# Nanobody mutations against an MmcQ/YjbR family protein

The target is an MmcQ/YjbR family DNA-binding protein from Bacteroidota.

Target sequence: MTYEAFKLHALRLPHAWPDFPFNSHTLAVKVGAKVFALTDSLTFDFINLKCKPETSLVLQAKYEGIKPAFHMNKKHWISVYINAGISDALIVSLMQDSYSLVYSTIPKKDISGLQQDSRTLKI

Starting nanobody, numbered sequentially along the chain: QVQLVESGGGLVQAEGSLRLSCLVSGDVSDILSMGWYRQAPGKQREFVARILDDGFTDYADSVRGRFTISKDNSKKTLYLQMGSLQPEDTAVYYCRLYSTRSYWGQGTQVTVSS

Structure prediction before any mutation:
């Protein structure tokens, strides 16, 4: 999977929007105020995705390219390595699962992805 | 420095049409997404429509089938064609651009009279 393909798959999810919360190259794809996919746009070595703890353990046992996320809650987040024999179809499926988990936690009024930034009026 | 300038708002009768434009000025690279949002008085700003870099479009259910988002990359302009306008569409309409930063325009007023 290329970085461009990843961006398009992630951004096509309803109300998904891109943010760069730490620097100009760390892409966070959000729904509401919450991240469901995180990657480095310069290296694109792996994607961090939310995952149920039980599913995370199964995936880690099955795929050497799936590991606990480095800087996130390791119980609920995985790192999916792009060049580790993991199919594009599985990567897309895991992105959709992460989105669904995060989406379920967002109040309906906040789902539109309106964030506070330097030029946005908050209501 | 990137600026978004909306135009094309105004007063229109119900069932009428308007076309909004959003001019992108300044240097921006790697545009990921552009879209339209709106805010009626006393209400939260809400999503209207968006267009991704690959041309994929998405709409709020309340405007689907009535509004069409498009862009002209050569003119650096985003459009919103609004048809079958209703009084409930009355709002300030905002253009938004996502790249490494997100940008908002200042908004253009659309008023639909019955």
């Amino acid at each position: 999977m290329t970085y461009e393909a990843f961006k398009l798959h992630a951004l096509r999810l309803p109300h998904a929007w891109p943010d760069f919360p730490f620097n100009s190259h760390t892409l966070a794809v959000k729904v509401g105020a919450k991240v469901f996919a995180l990657t480095d746009s310069l290296t694109f070595d792996f994607i961090n995705l939310k995952c149920k703890p039980e599913t995370s353990l199964v995936l880690q046992a099955k795929y050497e390219g799936i590991k606990p996320a480095f800087h996130m809650n390791k119980k609920h987040w995985i790192s999916v390595y792009i060049n580790a024999g993991i199919s594009d179809a599985l990567i897309v499926s895991l992105m959709q699962d992460s989105y669904s988990l995060v989406y379920s936690t967002i109040p309906k009024k906040d789902i539109s992805g309106l964030q506070q930034d330097s030029r946005t009026l908050k209501i | 420095q990137v600026q978004l300038v909306e135009s094309g708002g105004g007063l229109v009768q119900a069932e009428g049409s308007l076309r909004l434009s959003c001019l992108v000025s300044g240097d921006v690279s790697d545009i990921l997404s552009m879209g339209w949002y709106r805010q009626a008085p006393g209400k939260q700003r809400e999503f209207v429509a968006r267009i991704l870099d690959d041309g994929f479009t998405d709409y709020a259910d309340s405007v689907r089938g009535r509004f069409t988002i498009s862009k002209d990359n050569s003119k650096k302009t985003l459009y919103l064609q609004m048809g079958s306008l209703q009084p409930e569409d009355t709002a300030v309409y905002y253009c938004r651009l996502y790249s490494t930063r997100s940008y908002w325009g200042q908004g253009t007023q659309v008023t639909v009279s019955s």

All structures and binding effects here, however believable, come from computation and have not been measured.

## CDR1 and CDR3

What happens when D30N removes a negative charge from the nanobody's CDR1? The mutation is expected to hurt. Asp30 has no lasting contact with the target, yet with the similarly sized, neutral Asn30 the design has no reliable docked position. The contacts do not explain this, and the starting sequence remains the best design so far.

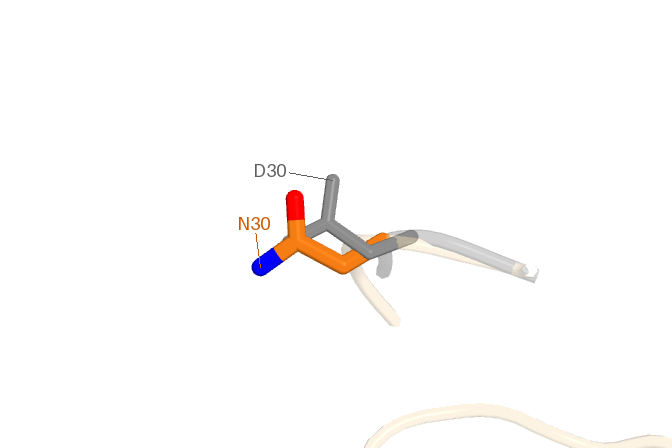
Close-up of D30N, with the old side chain in gray and the new in orange; target residues, blue in these views, are too distant to be drawn here. Throughout, dashed lines are the polar contacts of just the one model drawn; the discussion ignores those that don't recur across predictions.

Is there room in CDR3 for the aromatic ring of T100Y? This change is expected to hurt badly. The binder's Thr100 rests against the target's loop residues Phe20 and Ser24, whereas the Tyr100 design cannot be placed with confidence. The spot may be particular about shape, and tyrosine is much larger than threonine.

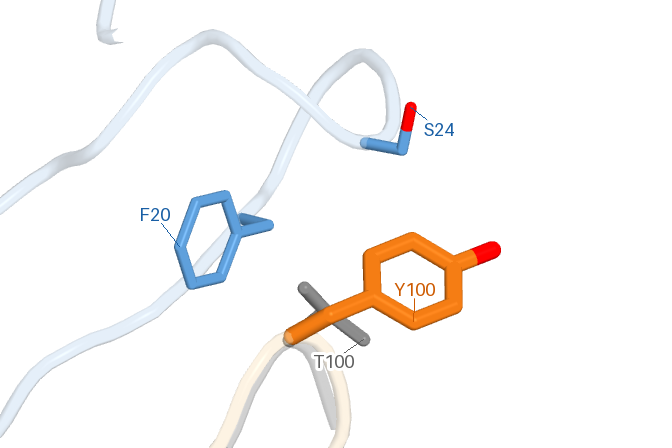
T100Y beside the target's Phe20 and Ser24.

What about T100P, which stays closer to the original size? It too is expected to hurt a great deal. Threonine's fit against the target's Phe20 and Ser24 gives way to an uncertain complex. Proline lacks a hydroxyl and restricts the backbone, so a compact side chain alone seems insufficient.

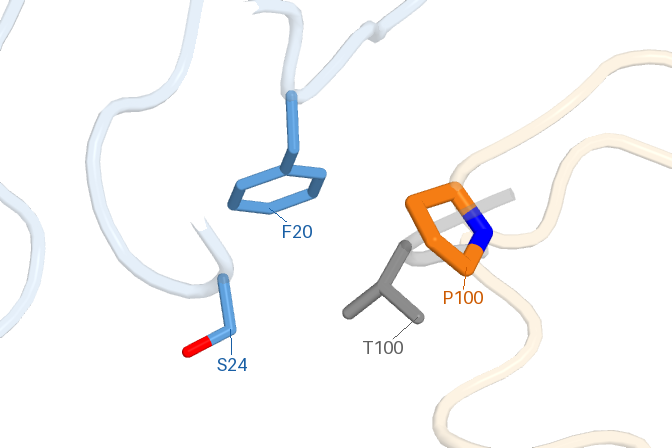
T100P with target residues Phe20 and Ser24.

Can histidine stand in for arginine in CDR3, as in R96H? The swap is expected to hurt severely. The binder's Arg96 forms a salt bridge with the target's Asp117, and no dependable binding arrangement emerges with His96. Histidine is shorter and mostly uncharged at neutral pH, so it probably cannot maintain that pairing.

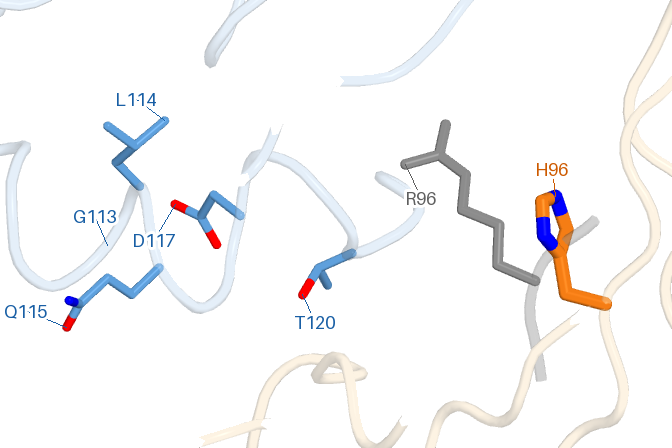
R96H near the target's Gly113, Leu114, Gln115, Asp117 and Thr120.

How does Y98K, which trades a CDR3 ring for a positive charge, fare? It is expected to hurt substantially. Tyr98 of the binder lies against Trp17 and Pro18 on a target strand, while the Lys98 design has no clear placement. Tryptophan and proline offer ring surfaces that suit an aromatic partner, and a flexible lysine is likely a poor replacement.

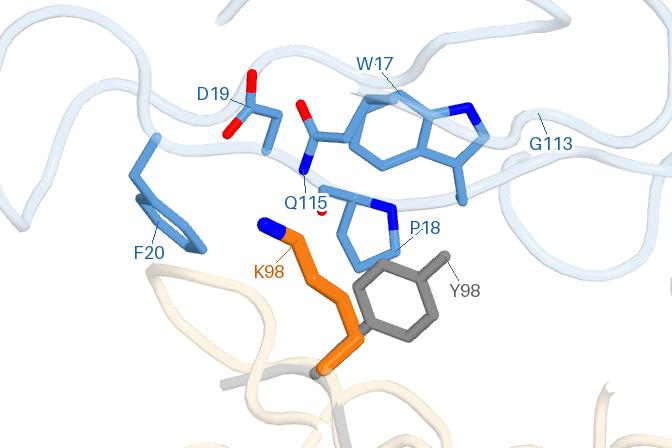
Y98K laid onto the earlier design's pose, with target residues including Trp17, Pro18, Asp19 and Phe20.

Does it matter if T100S removes just a methyl group? Even this is expected to hurt greatly. Ser100 keeps the hydroxyl, but the packing against the target's Phe20 and Ser24 is replaced by an unresolved pose. Taken with tyrosine and proline, this suggests that the site prefers threonine's particular combination of small size, branching and polarity.

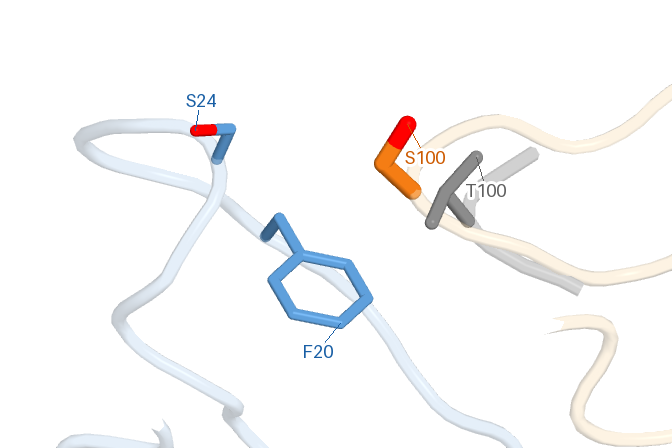
T100S alongside Phe20 and Ser24 of the target.

Would a hydrophobic side chain serve at position 98, as in Y98L? Leucine is expected to hurt heavily as well. Where the binder's tyrosine covers the target's Trp17 and Pro18, Leu98 yields no trustworthy complex. Lysine and leucine both lack the flat ring and its hydroxyl, so the site may need more than a nonpolar surface. None of these mutations is carried forward.

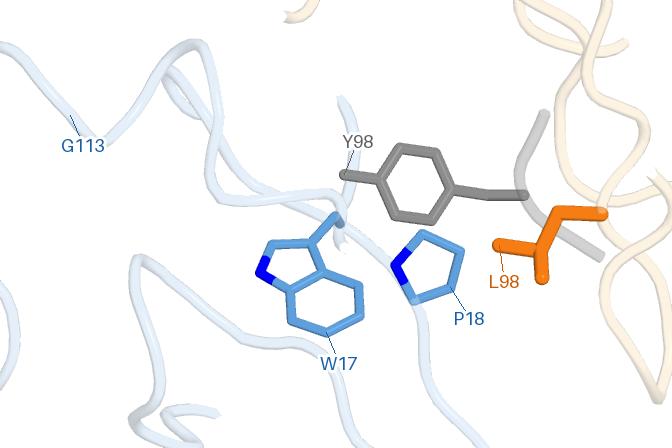
Y98L with the target's Trp17, Pro18 and Gly113.

## Facing the target's N-terminal helix

What does D54E do by lengthening an acidic side chain in CDR2? It is expected to hurt sharply. The binder's Asp54 touches Leu8 and makes a salt bridge with Arg12, both on the target's helix. Glu54 retains the charge, but its design does not settle into a credible pose. The position of the carboxylate probably matters as well as its presence.

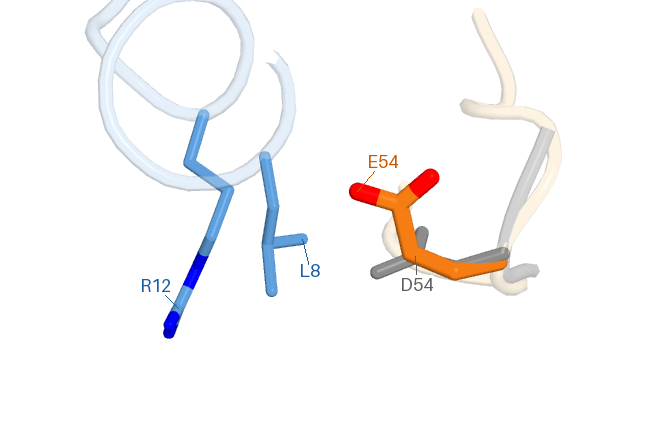
D54E next to target residues Leu8 and Arg12.

And the same substitution one residue earlier, D53E? This one is expected to help a great deal. Asp53 has no persistent partner on the target, but Glu53 forms a salt bridge with the target's Lys7. The extra methylene plausibly brings the carboxylate within reach. It also comes near the target's negatively charged Glu4, a possible repulsion that the gain appears to outweigh. D53E is kept, making this the best design so far and the basis for the next comparison.

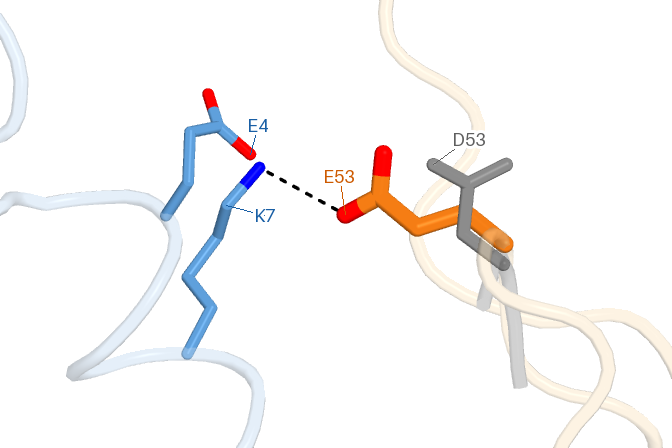
D53E with the target's Glu4 and Lys7.

With Glu53 in place, what does the larger CDR1 side chain of L32F bring? It is expected to make little difference. The binder's Leu32 nestles against the target's Lys7, Pro18 and Phe20. Phe32 keeps those neighbors and also reaches Leu11 and Leu27. This largely nonpolar patch seems to accept either residue, but wider contact brings no clear predicted gain, so Leu32 stays.

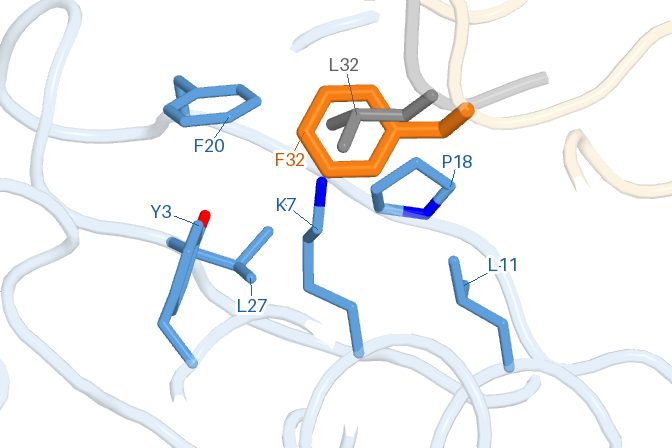
L32F among the target's Tyr3, Lys7, Leu11, Pro18, Phe20 and Leu27.

How does CDR2 respond to the rigid proline of D54P? The mutation is expected to hurt markedly. Asp54's contact with the target's Leu8 and its salt bridge to Arg12 are gone, and the nanobody docks differently, with Pro54 against the target's Leu121. Like the glutamate result, this suggests that the original arrangement relies on a short acidic side chain here.

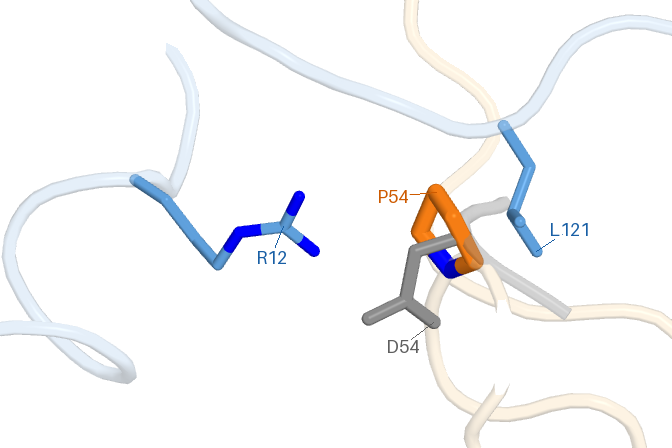
D54P with the old binder laid onto the new pose, showing the target's Arg12 and Leu121.

Can tyrosine take over from arginine in CDR2, as in R50Y? This is expected to hurt badly. The binder's Arg50 hydrogen-bonds to the target's backbone at Leu11, Leu13 and Ala16, where the helix runs into a loop. With Tyr50, the docking is uncertain. Arginine's guanidinium group can donate hydrogen bonds in several directions at once, which a tyrosine hydroxyl cannot reproduce.

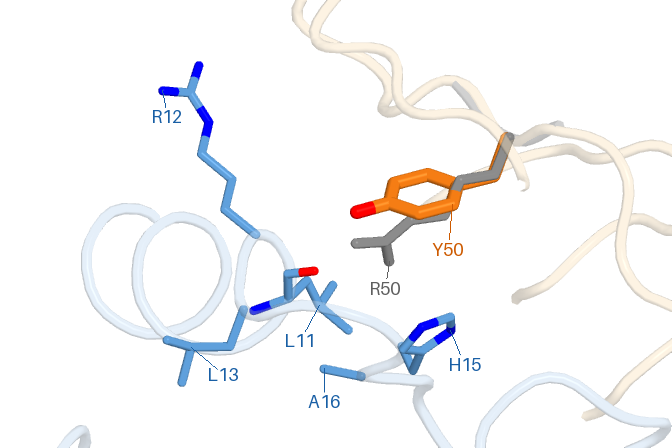
R50Y laid onto the earlier design's pose, with the target's Leu11, Arg12, Leu13, His15 and Ala16.

What if R50K preserves the positive charge? Lysine is also expected to hurt severely. In place of Arg50's bonds to the target backbone at Leu11, Leu13 and Ala16, there is no convincing complex. Lysine ends in a compact ammonium group, so the likely requirement is arginine's broad, planar spread of donors. The D53E design is still the best design so far.

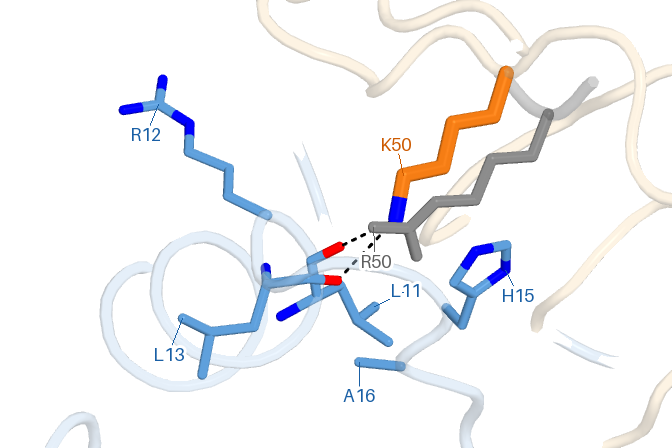
R50K near Leu11, Arg12, Leu13, His15 and Ala16 of the target.

## Around the target's Pro18 and Phe20

What comes of giving CDR3 a longer, nonpolar side chain with S99M? It is expected to hurt considerably. The binder's Ser99 only grazes the target's Phe20, and Met99 does no more than that. The added bulk gains no real packing, but the contacts leave the size of the setback unexplained. Ser99 is retained.

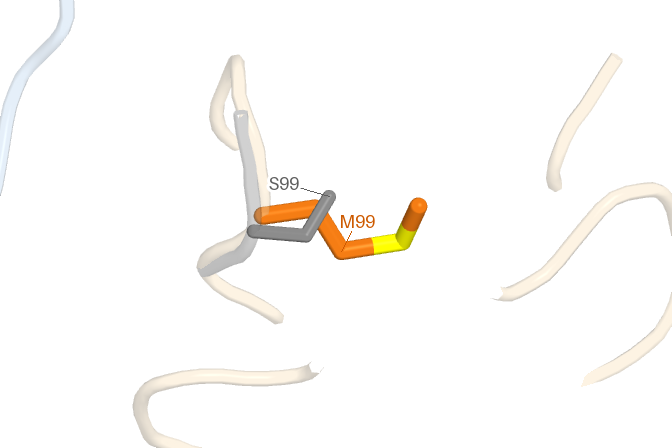
S99M, with no target residue near enough to be drawn.

How does a comparable change in CDR1, S33L, turn out? This mutation is expected to help. Ser33 makes no consistent contact with the target, while Leu33 sits against the target's Pro18, and the nanobody shifts somewhat. Leucine may extend the nonpolar cover that the binder's Leu32 and Tyr98 already give that proline. S33L joins D53E in the best design so far, against which the next design is judged.

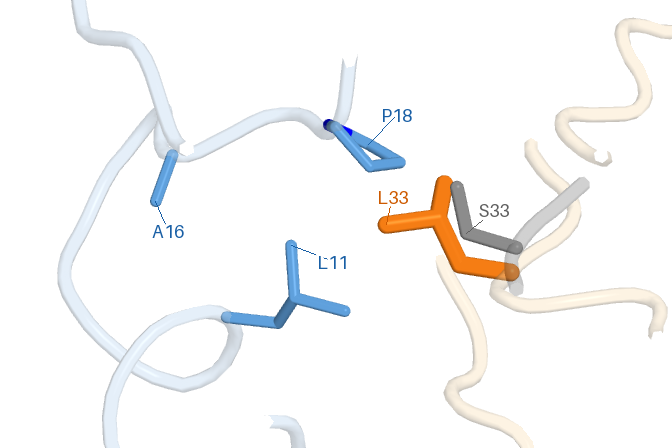
S33L with target residues Leu11, Ala16 and Pro18.

## CDR2 and the target's helix-to-loop turn

What follows when D58N neutralizes an acidic residue in CDR2? The change is expected to hurt greatly. The binder's Asp58 just brushes the target's Pro14, and Asn58 has no regular target contact. The pose shifts, and the binder's framework residue Tyr37 loses its packing against the target's Leu114. Asp58 may help to set the nanobody's orientation, though its faint contact does not reveal how.

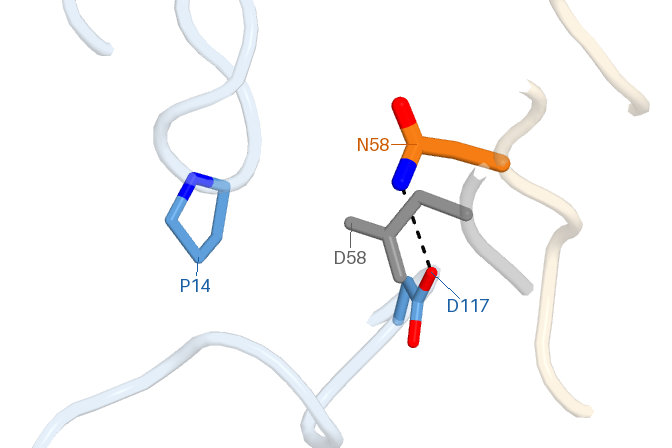
D58N shown with the target's Pro14 and Asp117.

How does F56T, which replaces a CDR2 ring with a small polar group, compare? It is expected to hurt a lot. The binder's Phe56 lies against the target's Arg12, whereas Thr56 hydrogen-bonds to that arginine. As the nanobody shifts, its Tyr37 moves from the target's Leu114 to Asp117, and its Phe47 gains a backbone-to-backbone hydrogen bond with the target's Gln115. These new contacts apparently fail to make up for the lost packing, perhaps because a broad aromatic face suits arginine's long, flat-ended side chain.

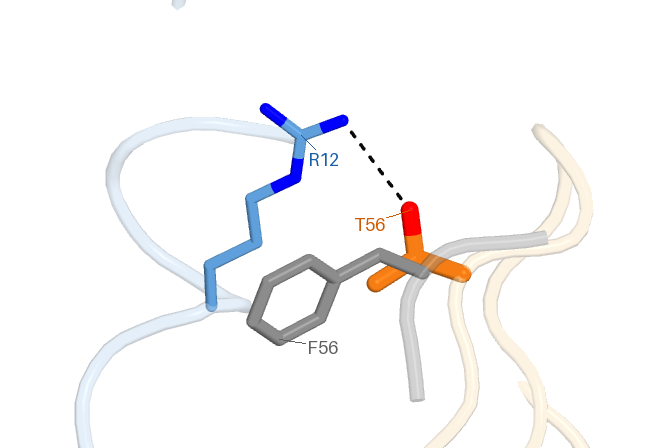
F56T beside the target's Arg12.

Could position 50 accept a purely hydrophobic residue, as in R50L? Leucine is expected to hurt heavily. Its side chain cannot supply Arg50's hydrogen bonds to the target backbone at Leu11, Leu13 and Ala16. The nanobody adopts another pose, in which Leu50 meets the target's Val58, suggesting that the arginine helps to determine where it docks.

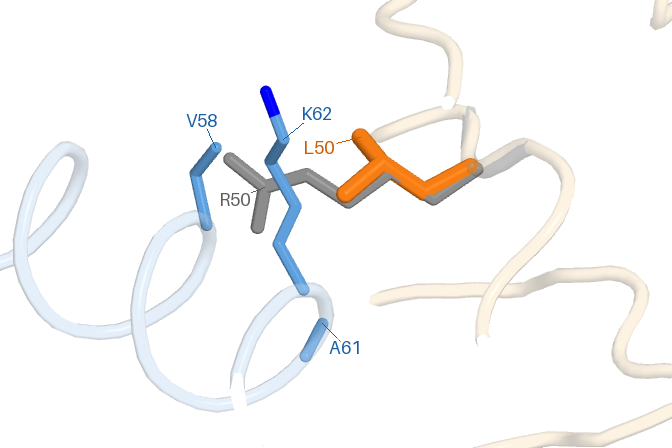
R50L with the old binder laid onto the new pose, showing the target's Val58, Ala61 and Lys62.

Does the smaller branched side chain of R50V behave differently? Valine is likewise expected to hurt badly. The bonds to the target's Leu11, Leu13 and Ala16 disappear, and Val50 lies against the target's Ala61 in a different docking arrangement. Tyrosine, lysine, leucine and valine all lack the guanidinium group, which is the simplest explanation for their shared outcome. Arg50 stays.

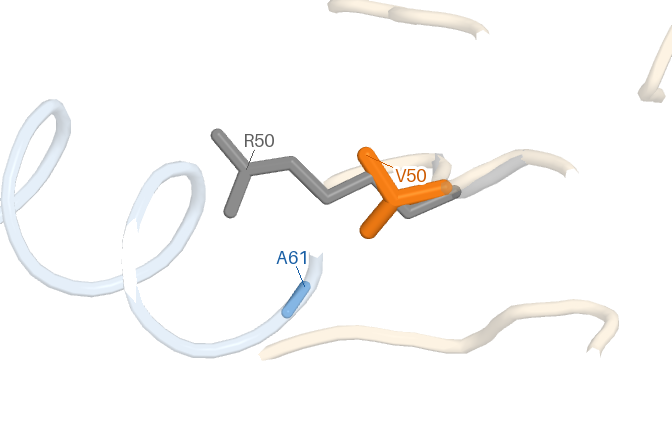
R50V with the old binder laid onto the new pose, showing the target's Ala61.

## What this target wants from a binder

The best design overall carries D53E and S33L. It has a confidently modelled interface and is predicted to bind far better than the starting nanobody.

Final sequence: QVQLVESGGGLVQAEGSLRLSCLVSGDVSDILLMGWYRQAPGKQREFVARILEDGFTDYADSVRGRFTISKDNSKKTLYLQMGSLQPEDTAVYYCRLYSTRSYWGQGTQVTVSS

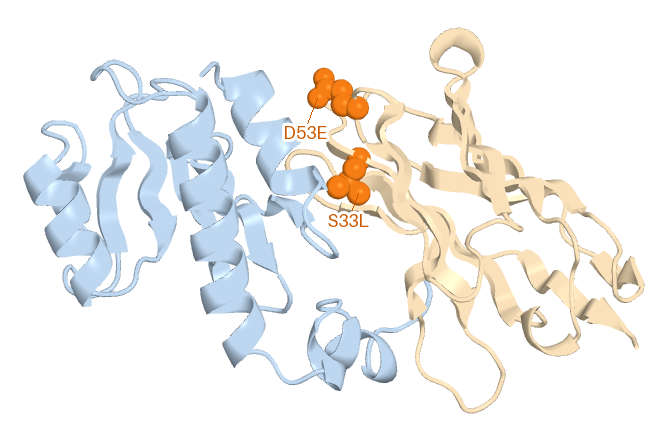
The whole final complex, with the target in pale blue, the binder in pale orange and the side chains that differ from the start as orange spheres.

Along the target's N-terminal helix and the loop after it, the predictions favor precisely placed polar groups. The binder needs arginine at position 50 for the backbone of Leu11, Leu13 and Ala16, a long acid at 53 for Lys7, and a short acid at 54 for Arg12. Its aromatic Phe56 is favored against Arg12 too, while Leu52, which is never varied, contacts Leu11 and Arg12.

Across the target's Trp17, Pro18, Phe20 and Ser24, the predictions favor well-fitted packing: leucine or phenylalanine at binder position 32, leucine at 33, tyrosine at 98 and threonine at 100. The framework residues Tyr37 and Trp104 both rest on the target's Leu114 in the final model. The binder's Arg96 is preferred to histidine, although its initial salt bridge with the target's Asp117 is not among the final contacts.

The predictions argue against replacing Arg50, putting proline at 54 or 100, giving up the rings at 56 and 98, or enlarging Ser99 to methionine. They also favor keeping Asp30 and Asp58, despite little or no direct contact. Chemical similarity is no safeguard, since R50K, D54E and T100S are all expected to hurt badly. Both predicted gains come from extending a side chain that has no lasting contact until it meets a suitable partner on the target, while the established anchors stay in place.